Fitting a nanobody to the toxin RelE

The starting design is a nanobody modelled with all three of its CDR loops against the bacterial addiction module toxin RelE. Every structure and outcome here is computed, and none rests on a binding measurement.

Target sequence: MYEIEFTPDSIKDLRWFTKRDRKQIMAALESRLSHEPTVETRNRKRLRPNRLAEWELRWGGFRIFFDVKEEDRLINIIAVGYKEGSRLFIRGKEYEL

Starting design: QVQLVESGGGVVQPGRSLRLSCAASGFLLNSIYTGWYRQAPGKQRELVASIDPLGDNINYADSVKGRFTISRDNSKNTMYLQMNSLKPEDTAVYYCAKGKGVTNPNLYSYWGQGTQVTVSS

This is the structural model for those sequences.
Amino acid sequence: MYEIEFTPDSIKDLRWFTKRDRKQIMAALESRLSHEPTVETRNRKRLRPNRLAEWELRWGGFRIFFDVKEEDRLINIIAVGYKEGSRLFIRGKEYEL
Amino acid sequence: QVQLVESGGGVVQPGRSLRLSCAASGFLLNSIYTGWYRQAPGKQRELVASIDPLGDNINYADSVKGRFTISRDNSKNTMYLQMNSLKPEDTAVYYCAKGKGVTNPNLYSYWGQGTQVTVSS
Repeated sequence: MYEIEFTPDSIKDLRWFTKRDRKQIMAALESRLSHEPTVETRNRKRLRPNRLAEWELRWGGFRIFFDVKEEDRLINIIAVGYKEGSRLFIRGKEYEL
Repeated sequence: QVQLVESGGGVVQPGRSLRLSCAASGFLLNSIYTGWYRQAPGKQRELVASIDPLGDNINYADSVKGRFTISRDNSKNTMYLQMNSLKPEDTAVYYCAKGKGVTNPNLYSYWGQGTQVTVSS
């Protein structure tokens, strides 16, 4: 079982969501990332090299970006955003990878 | 290296107050569930208070609700337990703990050494 920790920036990202959405995001992180976080699925993809993160988890309209430290069995949540159509937003700003 | 160091325990009379501190290193207190636990002699360790990363979910044991308050100072990476209206039954070793999951405050990976709180006349 992997530990899940948030960066300061990802905590700030989460504050842009309602409490209801944050509850859904937290449940999804625990259910989807606690085991086998580096197995690619339809909703969990390794990203090409970029400045944000190694991995993306898709959960409904939410997009969760994370790194995995296998040595520590640790998942570090880097950013949390949402999609409106094809556009990704992080803390109200449109973001492109 | 994760470390949790409790302080602020002592011997006090019933009805008085104490403030416990937990200095954390090796992780950020607002990155995961954290909390306070206590263990009285001959009893199992019990949750006293827990707080999630965003402060959305703060839980207290029924026995301390309304008397104890958990808080954090993220600039000092320090967690606090304000204990008011102390009773003899609050006598225990108090531990701060780093959680393991994001939705279950009963899963923890690290504890501090503990600080003794004794409430007696």

Numbering is sequential along each chain and follows no antibody scheme. Residues belong to the nanobody unless marked as the target's.

In CDR1, S31 makes a backbone-to-backbone hydrogen bond with target F6, while L28 and I32 rest against target P8 and E5, respectively. In CDR2, P53 meets target F6, L54 lies against the helical target residues L14 and R22, and D56 forms a salt bridge with target R22. CDR3 faces a more acidic surface, where K98 pairs with target E3 and E5, K100 touches target E3, and V102 and T103 cover target M26 and E30. Each new design is made from and compared with the parent sequence, meaning the best so far.

What happens when S31I is combined with T103K? The design ranks worse, and the parent sequence stays. It cannot be placed reliably on RelE, so any cause is an inference. Isoleucine may crowd the backbone pairing with target F6, or lysine, despite its complementary charge, may fail to replace threonine's hydrogen bonding to target E30.

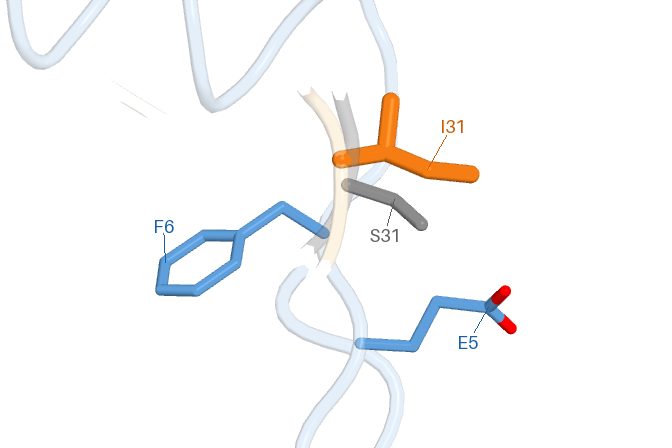
S31I beside target E5 and F6, with the old side chain gray, the new one orange and target residues blue. Each close-up shows one of several predicted models, with close polar atoms joined by dashes; the description keeps to bonds found in a majority of the models.

How does F27W with L54E fare? Predicted affinity falls, and no dependable binding position emerges. F27 only grazes target E5, whereas L54 contacts target L14 and R22. Putting a charge beside the target's leucine is a plausible cost, although the tryptophan may also contribute.

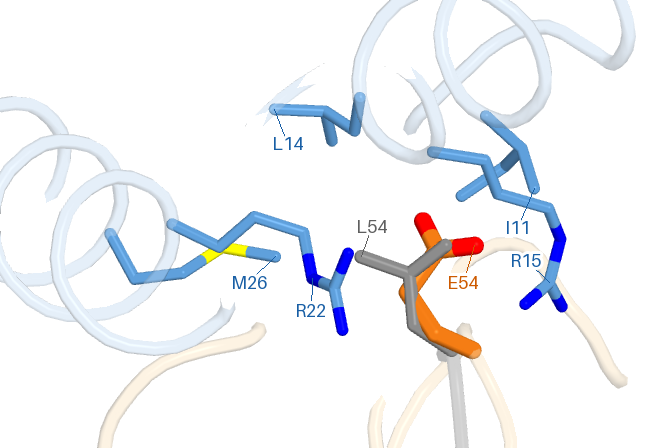
L54E laid onto the earlier design's pose, with target I11, L14, R15, R22 and M26.

What do L28H and L107I do together? They are predicted to be tolerated, ranking about level with the parent sequence, and are not carried forward. Histidine rests on target P8 as leucine does, and isoleucine turns a glancing contact with target M1 into a fuller one without evident benefit.

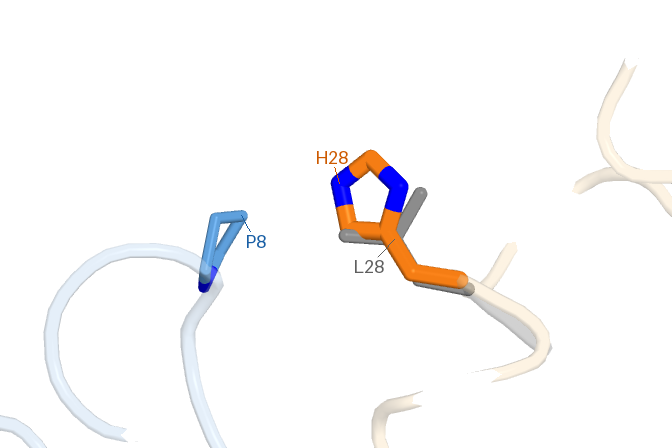
L28H beside target P8.

What follows from I32D and L107Y? The pair is predicted to be damaging, and the nanobody's placement becomes uncertain. I32 lies against target E5, so aspartate would probably bring like charges together. Tyrosine also adds bulk near target M1, and the effects cannot be separated.

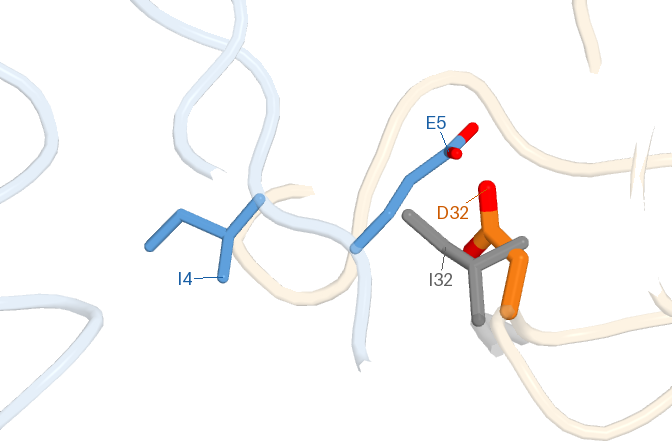
I32D with target I4 and E5.

How does a design with D56W and K98H compare? It ranks worse and has no reliable modelled fit. Both mutations remove salt-bridge partners, since D56 pairs with target R22 and K98 with target E3 and E5. Neutral tryptophan and mostly uncharged histidine are probably poor substitutes.

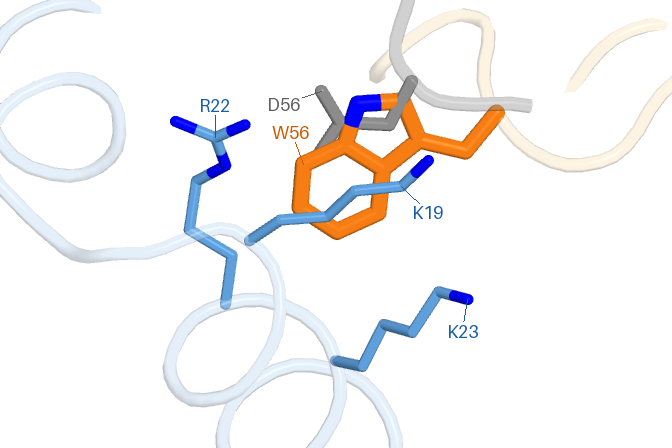
D56W with target K19, R22 and K23.

What is the effect of Y33R with D56E? Predicted affinity rises, and this design becomes the parent sequence. Glutamate keeps aspartate's charge and its contacts with target K19 and R22 while reaching farther, to a salt bridge with target R15. Position 33 makes no lasting contact before or after. Elsewhere, L54 gains target M26, though some contacts lapse, including the K98 bridge to target E3. The longer acid is a plausible explanation, but it is not tested alone.

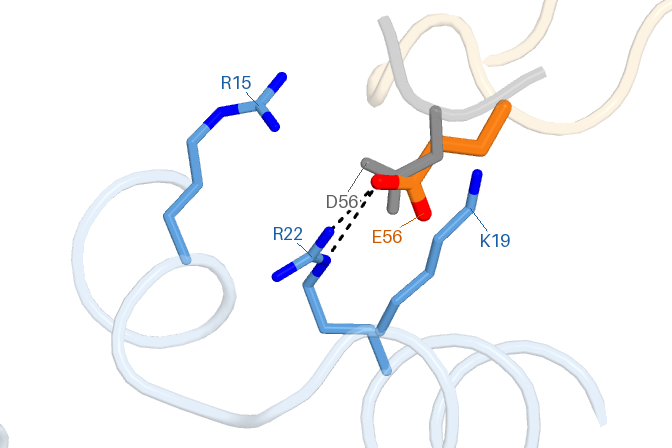
D56E with target R15, K19 and R22.

What happens when L54E and K100N enter this parent sequence? Predicted affinity falls sharply, and the complex cannot be modelled with confidence. L54 now nestles among target I11, L14, R15, R22 and M26. Both designs containing L54E rank worse, suggesting that the nearby arginines do not compensate for burying an acid among nonpolar groups. K100N also removes a positive charge beside target E3.

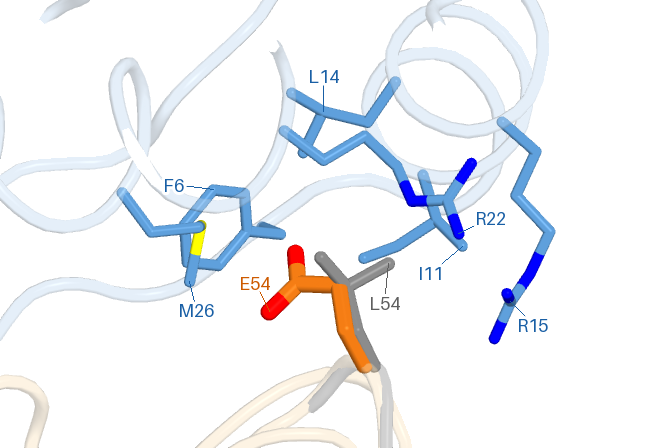
L54E laid onto the earlier design's pose, with target F6, I11, L14, R15, R22 and M26.

How do P53L and G99K perform? The design ranks far worse, with no trustworthy placement to explain why. In the parent sequence, P53 sits against target F6 and G99 brushes target E3. Proline restricts a backbone and glycine permits unusual turns, so either replacement could reshape a contact loop.

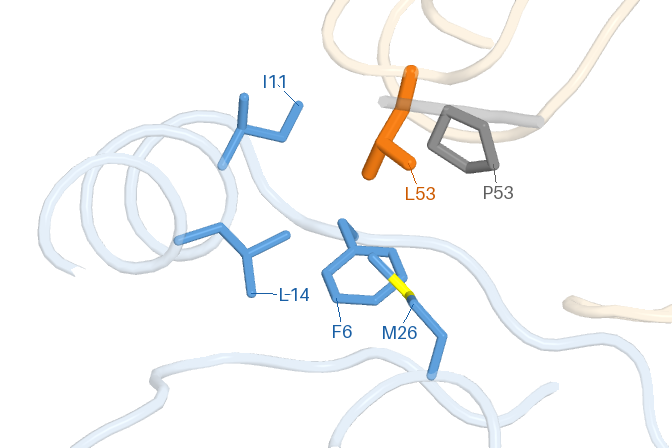
P53L with target F6, I11, L14 and M26.

What comes of pairing I32R with L54Y? Predicted affinity is about unchanged, and the parent sequence stays. Arginine replaces simple contact at target E3 with salt bridges to target E3 and E5. Tyrosine keeps leucine's neighbours and hydrogen-bonds to the backbone of target I11. However, P53 loses target F6 and E56 loses its bridge to target R15, so gains and losses may cancel.

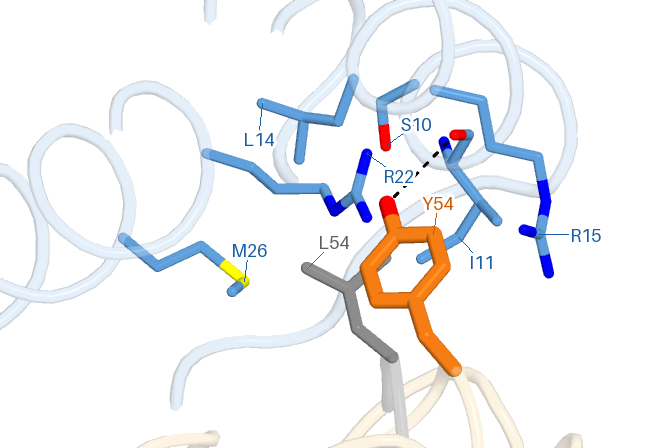
L54Y with target S10, I11, L14, R15, R22 and M26.

What if CDR3 receives G99Y and G101H? The modelled interaction gets weaker. Tyrosine loses glycine's faint contact with target E3, while histidine newly reaches target M1, E30 and S34, hydrogen-bonding to the glutamate. These added contacts do not explain the result. The cost may lie in losing glycine's flexibility or the E56 bridge to target R15.

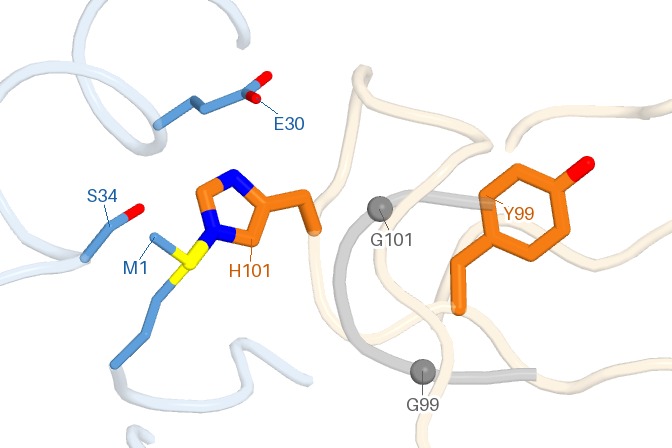
G101H and G99Y with target M1, E30 and S34, the old binder laid onto the new pose.

How does G99A with K100L turn out? Predicted affinity decreases. Alanine skims target E3 as glycine does, and leucine still lies against that glutamate, but without a complementary charge. Although K98 regains its bridge to target E3, E56 loses its bridge to target R15. Every design replacing G99 has ranked worse, though always with a second mutation.

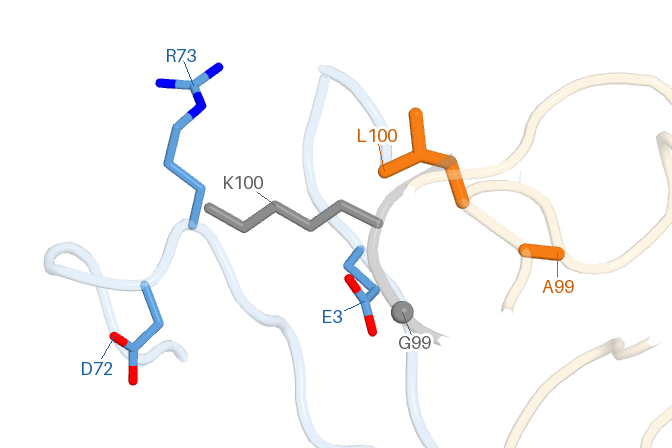
K100L and G99A with target E3, D72 and R73.

What do K100R and Y108R bring? Predicted affinity increases greatly, and the design becomes the parent sequence. Where lysine simply touches target E3, R100 forms a salt bridge and a backbone hydrogen bond with it. It also lies against target M1 and hydrogen-bonds to target S34 and the backbone of target Y2. Arginine's broad, charged tip can serve several partners, which likely suits this site. R108 reaches target D72, whereas tyrosine has no stable contact, R33 now pairs with target E30, and S31 hydrogen-bonds to target E5. The improvement belongs to the mutations jointly.

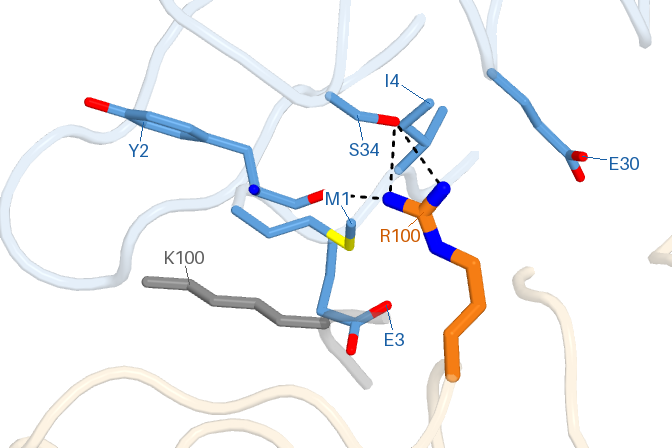
K100R with target M1, Y2, E3, I4, E30 and S34, the old binder laid onto the new pose.

What results from R100M and R108H? The modelled interaction gets much weaker. Methionine retains only the backbone hydrogen bond to target E3, histidine leaves target D72, and the R33 bridge to target E30 disappears. This supports a role for the arginines' charge and hydrogen bonding without showing how much each supplies.

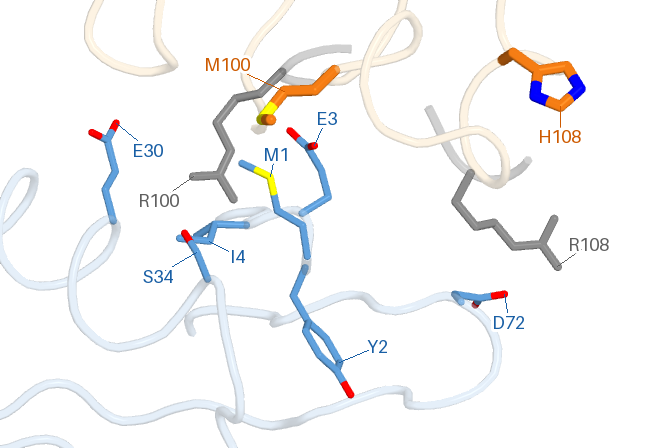
R100M and R108H with target M1, Y2, E3, I4, E30, S34 and D72.

Where does a design with E56D and N104G land? It ranks worse. Aspartate still bridges to target R22 and touches target K19, even adding target K23, but L54 loses target I11 and M26. Glycine gives up a marginal contact with target R73. The shorter acid may seat CDR2 less well, consistent with the earlier D56E design, though a looser CDR3 could also matter.

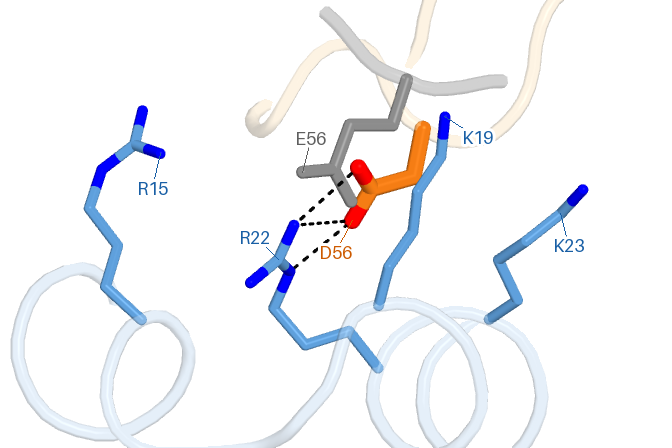
E56D with target R15, K19, R22 and K23.

What if CDR1 takes S31A and I32P? The combination is predicted to be strongly damaging. Position 31 loses its hydrogen bonds to target E5 and F6 and merely grazes target I4. Proline keeps target I4 but trades target E5 for target F6 and E30. L54 also sheds contacts and R100 loses its salt bridge to target E3, suggesting that an altered CDR1 shifts the whole interface.

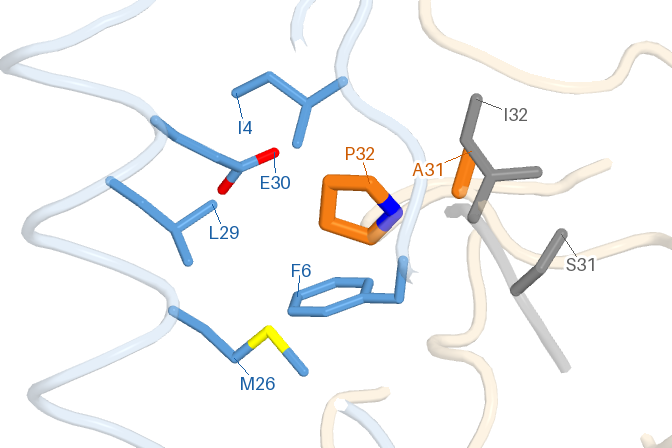
I32P and S31A with target I4, F6, M26, L29 and E30, the old binder laid onto the new pose.

How do L54N and N104D compare with the parent sequence? Predicted affinity falls steeply. Asparagine is close to leucine in size but polar, and it keeps only faint contact with target R22 and M26, losing target I11, L14 and R15. Position 104 swaps a light touch on target R73 for one on target M1, and R33 loses its bridge to target E30. Lost nonpolar packing is a likely contributor.

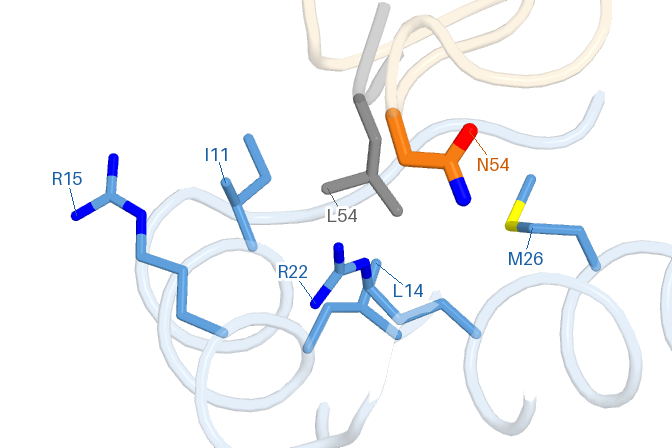
L54N with target I11, L14, R15, R22 and M26.

What is the outcome of R33N with K98Y? The design ranks far worse and has no dependable position on RelE. Asparagine cannot reproduce the R33 salt bridge to target E30, and tyrosine removes a charge that sits just within reach of target E5. Less positive charge facing this acidic surface may account for the decline.

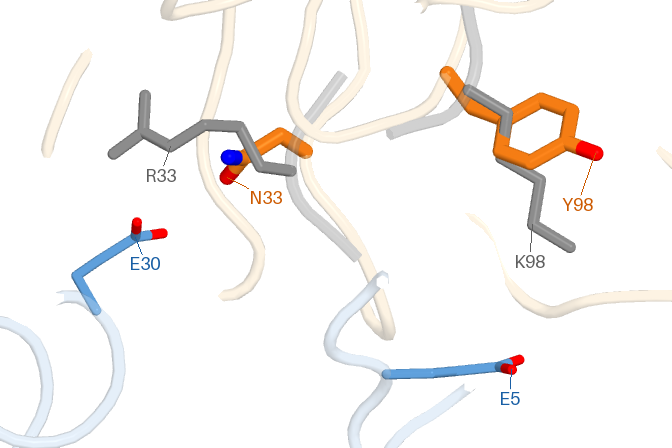
R33N and K98Y with target E5 and E30.

The best design overall carries Y33R, D56E, K100R and Y108R. It ranks far better than the starting design, and its interface is predicted with confidence.

Final design: QVQLVESGGGVVQPGRSLRLSCAASGFLLNSIRTGWYRQAPGKQRELVASIDPLGENINYADSVKGRFTISRDNSKNTMYLQMNSLKPEDTAVYYCAKGRGVTNPNLRSYWGQGTQVTVSS

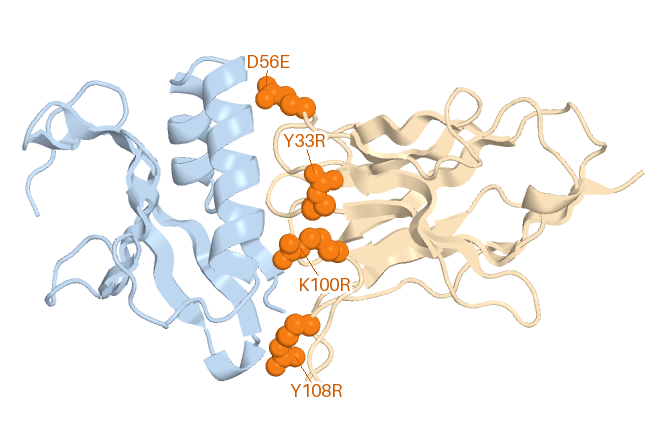
The final complex, with the target pale blue, the binder pale orange and side chains that differ from the start as orange spheres.

Against RelE, the predictions favor positive side chains facing the acidic surface: arginine at 100 for target E3 and its neighbours, at 33 for target E30, and at 108 near target D72. By the basic target residues K19 and R22, they favor an acid at 56, with glutamate apparently preferred. Position 54 calls for a sizeable, largely nonpolar side chain against target I11, L14 and M26. Leucine serves, and tyrosine is tolerated alongside I32R. S31, I32 and P53 hold the target strand from I4 to F6.

Because the mutations come in pairs, each preference remains an inference. The predictions argue against glutamate or asparagine at 54, aspartate or proline at 32, and removing the charges at 33, 56, 98 or 100. They also favor keeping S31, P53 and the CDR3 glycines, which may preserve the loop shapes that let the other contacts form together.